# Mutating a nanobody against an MPN domain-containing protein

The target, an MPN domain-containing protein: MPFKTDKINLPREKLAKTGLSCLKDNELLAIILRTGYKGKNVLQLAKEILKEYPADEFIKIPLTKLKQIKGIGPSKASIIAASVELVKRGLDKDVVSIKKPTDVLPLALDIRDKKKEYFVVFYLNARNEILKRDFVSVGTLNASLVHPREVFNPAIQHSAASVIFIHNHPSGDTTPSEDDIKLTKRLVSAGEILGIEVLDHIIVAKDDFLSMKAKDLI

The starting nanobody: QVQLVESGGGLVQAGGSLRLSCAASGYTSSISFMGWFRQAPGKEREGVAAMYISNDKTLYADSVKGRFTISRDKGKNTVYLQMDSLKPEDTATYYCAALVQTSEARYKMHWGQGTQVTVSS

A model of the two together, with the target as the first chain:
């Protein structure tokens, strides 16, 4: 006989019906913990743990300290620590670290045959790891649309050390226009003021690519 | 000049597996990455998986993560795409691609002829 509730009350049932994005942090932790202990159900336990250790702090807790949290015994602590370590290793595997600016090209091939001009910015940390990719402009490149404010606000928000620009030429010719050069110089100057280095501006045309840095245009 | 030869496409039932291979020949020392793209009818060509030749770092489209694996044979300039848990939406022509540095400032993408992958429900 199925029990009827006003909403999905059990985290595993809620996950199955609504997906991960609809779960609260304590519901996610409850799934990981699986069970509570005598006198405290797993949702109460998860809520109390997250009150002391919010999600961004919880993932930093070392195994030795994790074992000391009431309701987390050696077995649950080992599972949590192993799960966090596995995710960290997986995320490190997905992080793209570059040696030269053109190493971002595999991540920008989607604009190579577009019929409009797209301006794409890659944001990198001090270890040359890609933090983010943004589309800043679609259509004719325009200084008002590709403005230092629009380019560098995400860089400040994500603590980027450097940026790489990519835009496509639907014409199929990678030769930088005079406007491309002027825009690039303006963005380089803004980056210098903000302490954010512009590493390159790469022009993409179908199957041809040109580094403006290697052409001494930056 | 770089030449790319694909093999391994075919017809497979949903949930099945295929392995694609791409052998690169010619001036392969200037290849910076190799990868796989696909194009379904009426859709734009999209990246599937890629590998940087210098350090074997791999990239995957979100739609194939956990199901597809790119790898290579270091001795032969051959890359492979192992496709597991195939779905009908994976049906497409799959192209091998290589990004080749042709000068200090210039890069060129080279493509294979493509191999058809059809996933029946």
């Amino acid at each position: 006989m199925p029990f009827k509730t006003d909403k999905i009350n059990l985290p595993r049932e809620k996950l199955a019906k609504t997906g991960l994005s609809c779960l609260k942090d304590n519901e996610l932790l409850a799934i990981i913990l699986r069970t509570g202990y005598k006198g405290k159900n797993v949702l109460q336990l998860a809520k109390e743990i997250l009150k002391e250790y919010p999600a961004d702090e919880f993932i930093k807790i070392p195994l030795t300290k994790l074992k000391q949290i009431k309701g987390i015994g050696p077995s649950k602590a080992s599972i949590i620590a192993a799960s966090v370590e596995l995710v960290k290793r997986g995320l490190d595997k997905d992080v793209v670290s570059i040696k030269k600016p053109t190493d971002v090209l595999p991540l920008a091939l989607d604009i190579r045959d577009k019929k409009k001009e797209y301006f794409v910015v890659f944001y990198l940390n001090a270890r040359n790891e890609i933090l983010k990719r943004d589309f800043v402009s679609v259509g004719t490149l325009n200084a008002s649309l590709v403005h230092p404010r629009e380019v560098f606000n995400p860089a400040i928000q994500h603590s980027a050390a450097s940026v790489i620009f990519i835009h496509n030429h639907p014409s199929g010719d990678t030769t930088p226009s005079e406007d491309d050069i002027k825009l690039t110089k303006r963005l380089v100057s803004a980056g210098e003021i903000l302490g954010i280095e512009v590493l390159d501006h790469i022009i993409v045309a179908k199957d041809d690519f040109l580094s403006m840095k290697a052409k001494d245009l930056i | 000049q770089v030449q790319l030869v694909e093999s391994g496409g075919g017809l497979v039932q949903a949930g099945g597996s295929l392995r694609l291979s791409c052998a690169a020949s010619g001036y392969t020392s200037s290849i910076s990455f190799m990868g796989w793209f696909r194009q379904a009818p009426g859709k734009e060509r999209e990246g599937v998986a890629a590998m940087y030749i210098s350090n074997d770092k791999t990239l995957y489209a979100d739609s194939v993560k956990g199901r597809f694996t790119i790898s290579r044979d270091k001795g032969k300039n051959t890359v492979y795409l192992q496709m597991d848990s195939l779905k009908p939406e994976d049906t497409a022509t799959y192209y091998c691609a290589a990004l080749v540095q042709t000068s200090e400032a210039r890069y060129k993408m080279h493509w294979g002829q493509g191999t058809q992958v059809t996933v029946s429900s």

The site includes a helical stretch of the target around Pro106 and Leu109, flanking loops, and a strand from Asp208 to Ser211. The nanobody's CDR3 pairs with that strand backbone to backbone, while CDR1 and CDR2 meet the helix and the loop before it. Numbering is sequential along each chain and follows no antibody scheme.

All structures and outcomes here are computed, so experiments might disagree. Each candidate mutates the parent sequence, the best binder so far, and replaces it only if predicted to do better.

## Phe33 to Ser, Tyr107 to Arg

The binder's Phe33, in CDR1, rests on target Pro106 and Leu109. Its Tyr107, in CDR3, hydrogen-bonds to target Lys100 and Thr102 and lies against Phe209. With Ser and Arg in their places, predicted binding worsens sharply. No reliable pose emerges, possibly because both aromatic rings are gone.

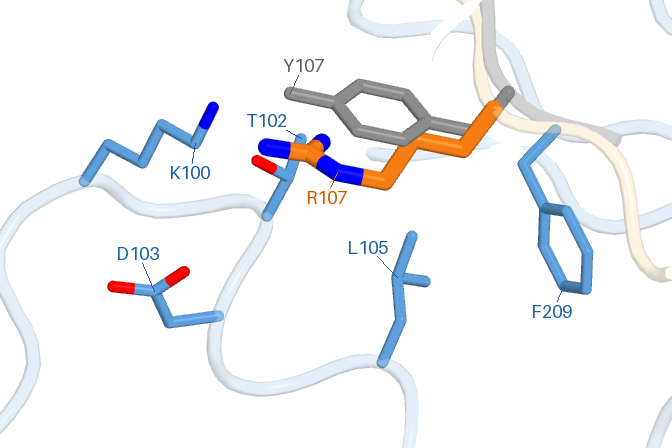
Tyr107 to Arg, laid onto the parent's pose near target Lys100, Thr102 and Phe209, with the old side chain gray, the new one orange and the target blue. Dashes in these pictures mark polar contacts in a single prediction; the discussion ignores those that don't recur across predictions.

## Tyr52 to Gly, Lys57 to Asn

In CDR2, Tyr52 covers target Asp103 and Pro106, while Lys57 hydrogen-bonds to the backbone of target Asp92 and Val95. This candidate roughly matches the parent in predicted binding and is not kept.

Gly52 makes no lasting contact, and Asn57 bonds to the target's Ser97 backbone. Binder Ser54 and Asn55 now engage target Lys99, perhaps offsetting the missing ring and a lost salt bridge between binder Glu44 and target Lys114.

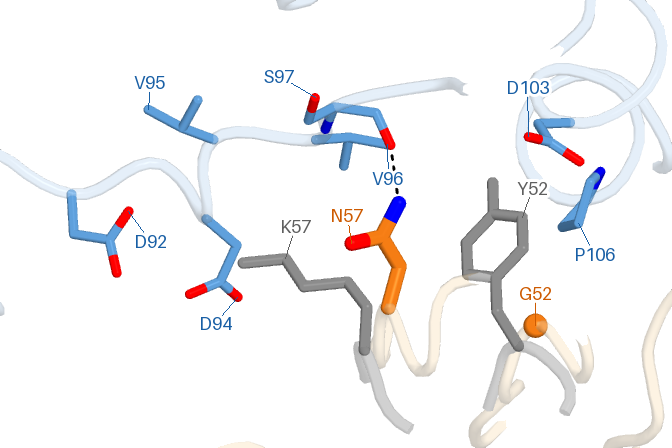
Tyr52 to Gly and Lys57 to Asn, with target Val95, Ser97, Asp103 and Pro106.

## Phe33 to Tyr, Met109 to Ala

Consider a hydroxyl added to Phe33 and the shortening of CDR3's Met109, which contacts target Leu109 and Asp207. Together they weaken predicted binding greatly, and the complex cannot be placed with confidence. Ala may leave a hollow, or the hydroxyl may suit the nonpolar patch poorly.

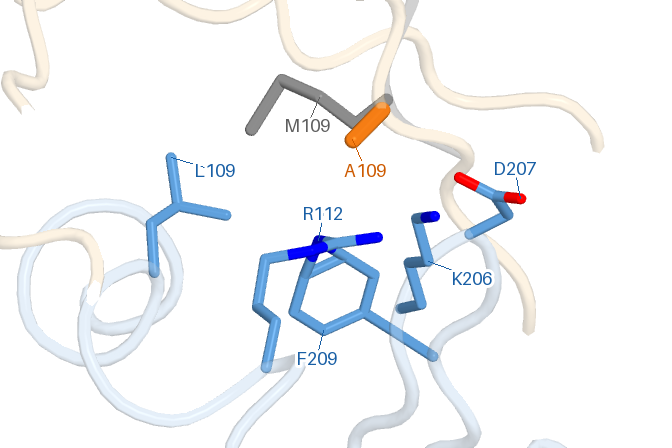
Met109 to Ala, near target Leu109, Asp207 and Phe209.

## Lys57 to Gln, Ala105 to Thr

Lys57 reaches the target's loop backbone. Ala105, in CDR3, pairs with the backbone of target Ser211 and sits against Ala214 and Lys215. Given Gln and Thr, the binder is expected to bind far worse. There is no dependable pose, though a branched side chain at 105 could plausibly crowd the strand pairing.

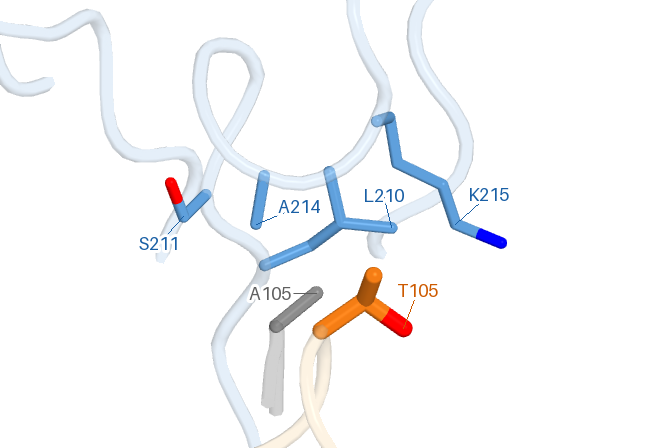
Ala105 to Thr, beside target Ser211, Ala214 and Lys215.

## Phe33 to Trp, Lys57 to Gln

Here Gln57 accompanies a larger ring at 33, over target Pro106 and Leu109. Modelled binding is on par with the parent, which stays.

Trp33 keeps both contacts. Gln57 leans on target Val96 and bonds to the Ser97 backbone, while binder Trp111 loses its contact with target Arg112. Since Gln57 is tolerated here, Thr105 becomes the likelier culprit in the previous candidate.

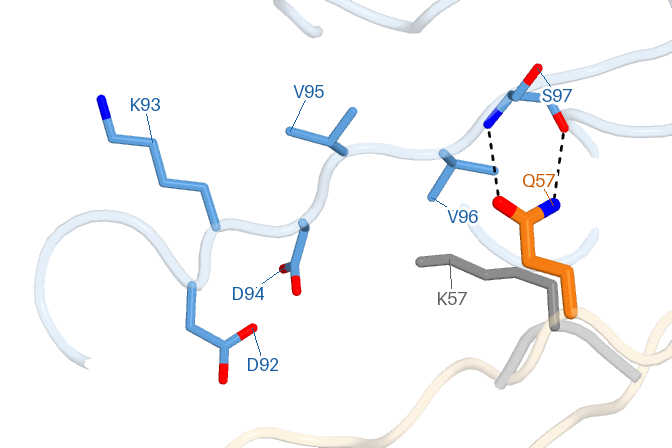
Lys57 to Gln, along the target loop from Asp92 to Ser97.

## Ala105 to Phe, Tyr107 to Gln

Both residues pair with the target strand, Ala105 at Ser211 and Tyr107 at Phe209. When they are mutated together, computed binding falls steeply and no convincing pose remains. Phe may be too bulky beside target Ala214, and Gln lacks Tyr's broad face.

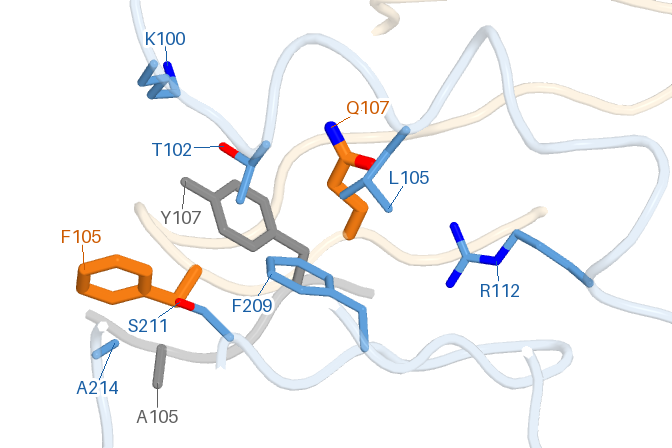
Ala105 to Phe and Tyr107 to Gln, with target Thr102, Phe209, Ser211 and Ala214.

## Lys57 to Arg, Tyr107 to Ile

Arg preserves the charge of Lys57 at the target loop, and Ile replaces the ring lying on target Thr102 and Phe209. The candidate badly underperforms the parent in the prediction, and its placement is uncertain. Ile cannot make Tyr's side-chain hydrogen bonds, which may matter, although Arg57 could share the blame.

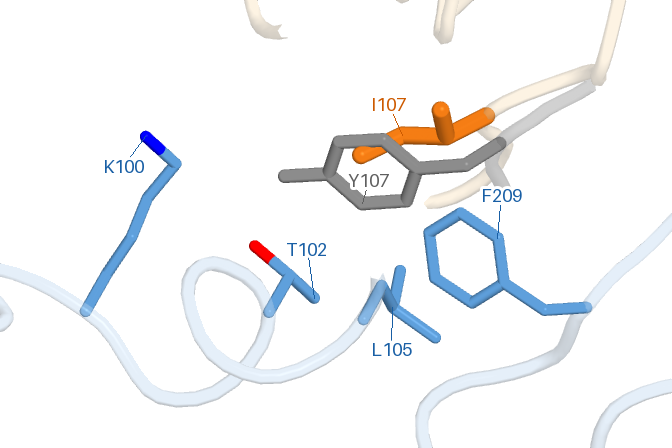
Tyr107 to Ile, near target Lys100, Thr102 and Phe209.

## Phe33 to Arg, Leu59 to Ile

Take Phe33, on target Pro106 and Leu109, and CDR2's Leu59, on target Leu107. Changing them to Arg and Ile lowers predicted binding substantially, with no trustworthy pose. A charge on this nonpolar surface seems the likelier problem, but the two effects are not separated.

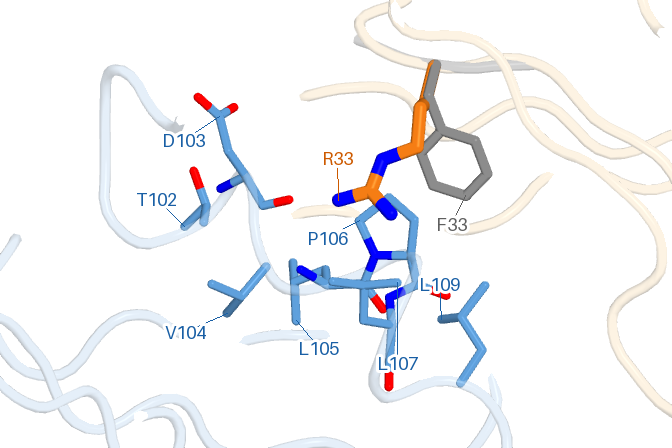
Phe33 to Arg, laid onto the parent's pose near target Pro106 and Leu109.

## Leu99 to Phe, Lys108 to Val

In CDR3, Leu99 nestles against target Leu105 and Phe209, and Lys108 forms a salt bridge with target Asp208. With Phe and Val, the binder is predicted to bind much worse and finds no clear pose. Val cannot form the salt bridge, and Phe may overfill its space.

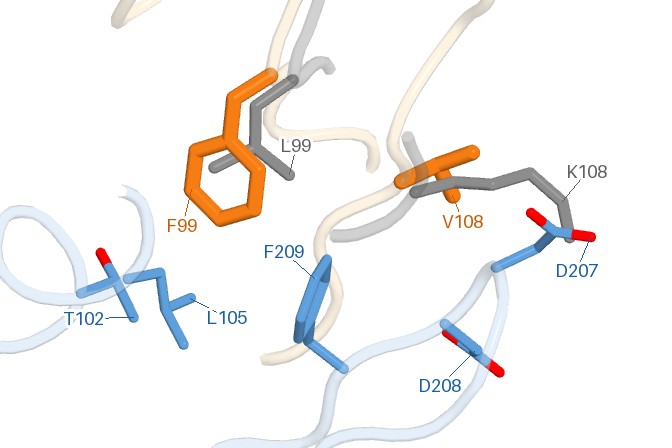
Leu99 to Phe and Lys108 to Val, with target Leu105, Asp208 and Phe209.

## Arg106 to Gly, Met109 to Val

CDR3's Arg106 hydrogen-bonds to target Thr174 and lies along Leu210, while Met109 reaches target Leu109. These mutations leave the candidate far inferior to the parent in modelled binding. No secure pose is found. Gly could loosen the paired segment, and Val may be too short.

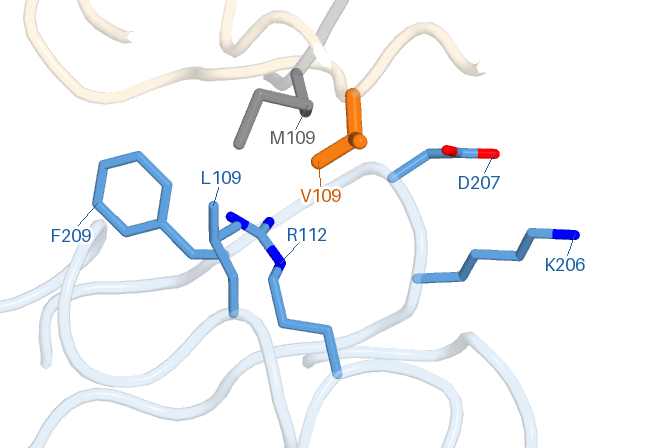
Met109 to Val, near target Leu109, Asp207 and Phe209.

## Gln101 to Lys, Arg106 to Gly

Gln101, in CDR3, only grazes target Lys100, whereas Arg106 holds target Thr174 and Leu210. Predicted binding drops heavily, again without a credible pose. The recurrence of Gly106 casts suspicion on it, though Lys101 might also be repelled by the target's lysine.

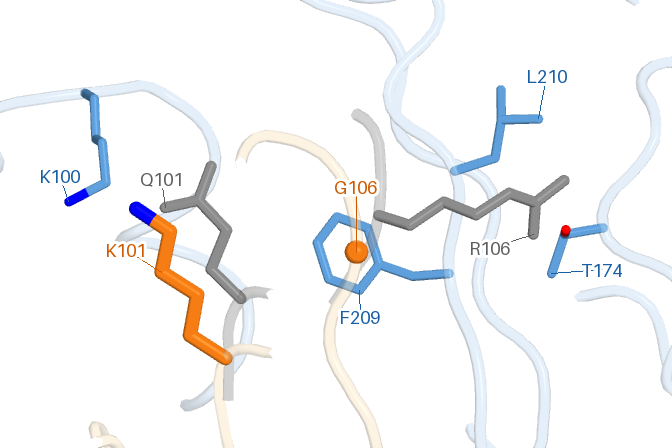
Gln101 to Lys and Arg106 to Gly, with target Lys100, Thr174 and Leu210.

## Ile53 to Met, Lys57 to Gln

CDR2's Ile53 has no persistent target contact, and Lys57 bonds to the backbone of target Asp92 and Val95. This candidate outperforms the parent in predicted binding and becomes the new parent sequence.

Gln57 lies against target Val96 and Ser97, bonding to the latter's backbone. Binder Leu59 gains target Val96 and Pro106, and framework Lys65 forms a salt bridge with target Asp94, although Tyr107 lets go of target Lys100. A closer fit along the loop may explain the gain. Met53 also stays off the target, but an indirect contribution is possible.

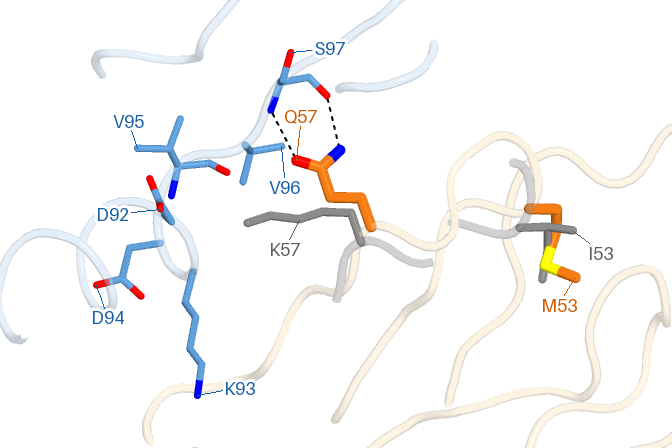
Ile53 to Met and Lys57 to Gln, with the target loop from Asp92 to Ser97.

## Thr102 to Gln, Met109 to Leu

Consider the binder's Thr102, in CDR3 with no regular target contact, and its Met109, against target Leu109 and Asp207. The pair improves predicted binding, and both mutations join the parent sequence.

Binder Leu109 keeps Met's contacts, including the backbone bond to target Asp207, and adds target Phe209. Its shape may fill this hydrophobic space better. Gln102 makes no stable contact, and its share is unknown.

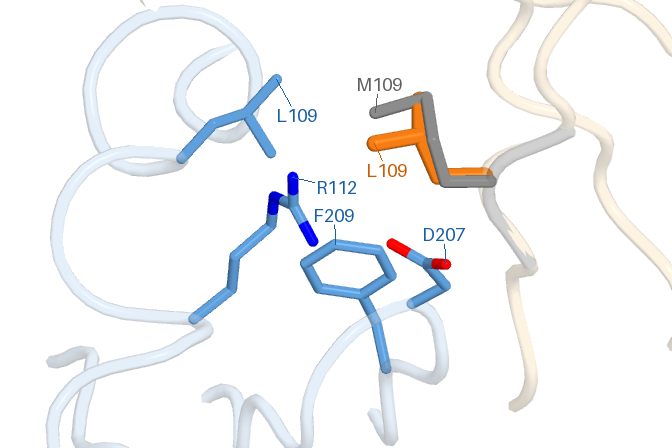
Met109 to Leu, among target Leu109, Arg112, Asp207 and Phe209.

## Tyr107 to Ser, Lys108 to Arg

In this parent, Tyr107 bonds to target Lys100 and Thr102, and Lys108 pairs with target Asp208. Given Ser and Arg, the binder is expected to bind far worse.

Ser107 retains the backbone bond and contact with target Phe209 but loses Lys100 and Thr102. Arg108 touches target Asp207 and makes no salt bridge. Backbone pairing and a conserved charge are apparently not enough.

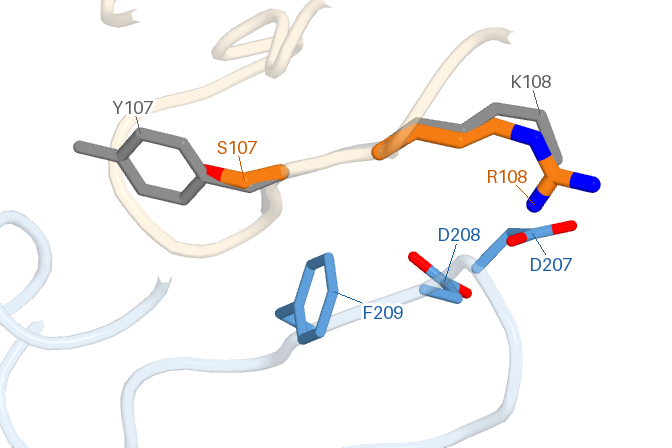
Tyr107 to Ser and Lys108 to Arg, with the parent laid onto the new pose beside target Asp207, Asp208 and Phe209.

## Phe33 to Met, Leu59 to Trp

Phe33 covers target Pro106 and Leu109, and Leu59 now spans target Val96, Pro106 and Leu107. Met and Trp make the candidate inferior in predicted binding, so the parent stays.

Met33 touches only Pro106, and Trp59 only Leu107. Both are hydrophobic, so the loss probably reflects shape.

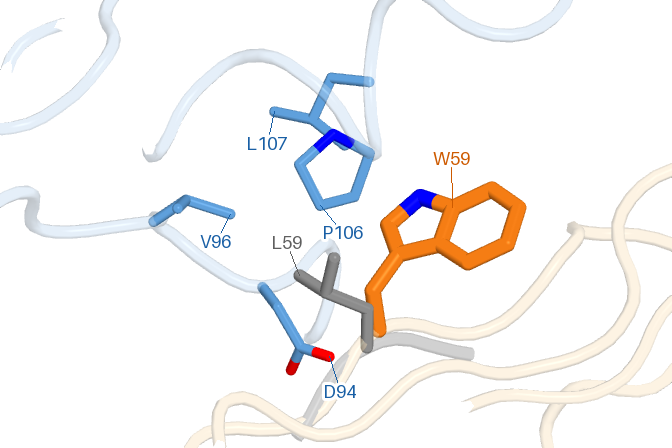
Leu59 to Trp, near target Val96, Pro106 and Leu107.

## The resulting nanobody

The best design, predicted to bind better than the start and with a confidently modelled interface, carries Met53, Gln57, Gln102 and Leu109: QVQLVESGGGLVQAGGSLRLSCAASGYTSSISFMGWFRQAPGKEREGVAAMYMSNDQTLYADSVKGRFTISRDKGKNTVYLQMDSLKPEDTATYYCAALVQQSEARYKLHWGQGTQVTVSS

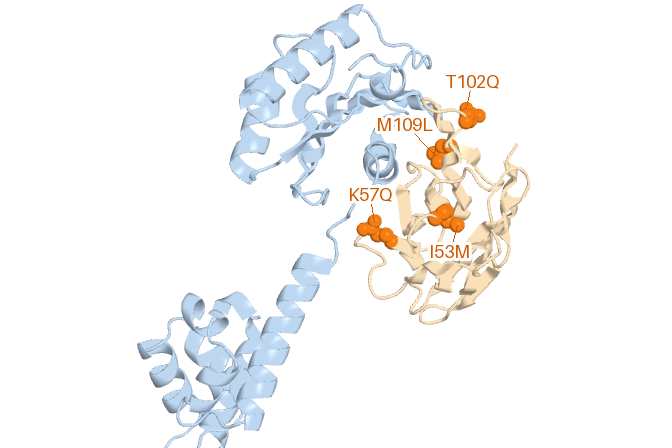
The whole complex, with the target pale blue, the binder pale orange and the mutated side chains as orange spheres.

## What this target wants

The predictions favor a CDR3 that pairs with the target backbone at Asp207, Phe209 and Ser211. Along it, they favor a small Ala105, Arg106 toward target Thr174, Tyr107 bridging target Lys100, Thr102 and Phe209, and Lys108 opposite target Asp208. Leucines at binder positions 99 and 109 suit the hydrophobic surface around target Phe209.

Over the helix, they favor Phe at binder position 33, with Trp tolerated, and Leu at 59. Gln57 suits the target's Val96 and Ser97, while Tyr52 appears replaceable when its neighbors compensate.

They argue against bulk at binder position 105, Gly at 106, losing Tyr107, short side chains at 109, and polar or charged residues at 33. Because every mutation came with a partner, each preference remains an inference.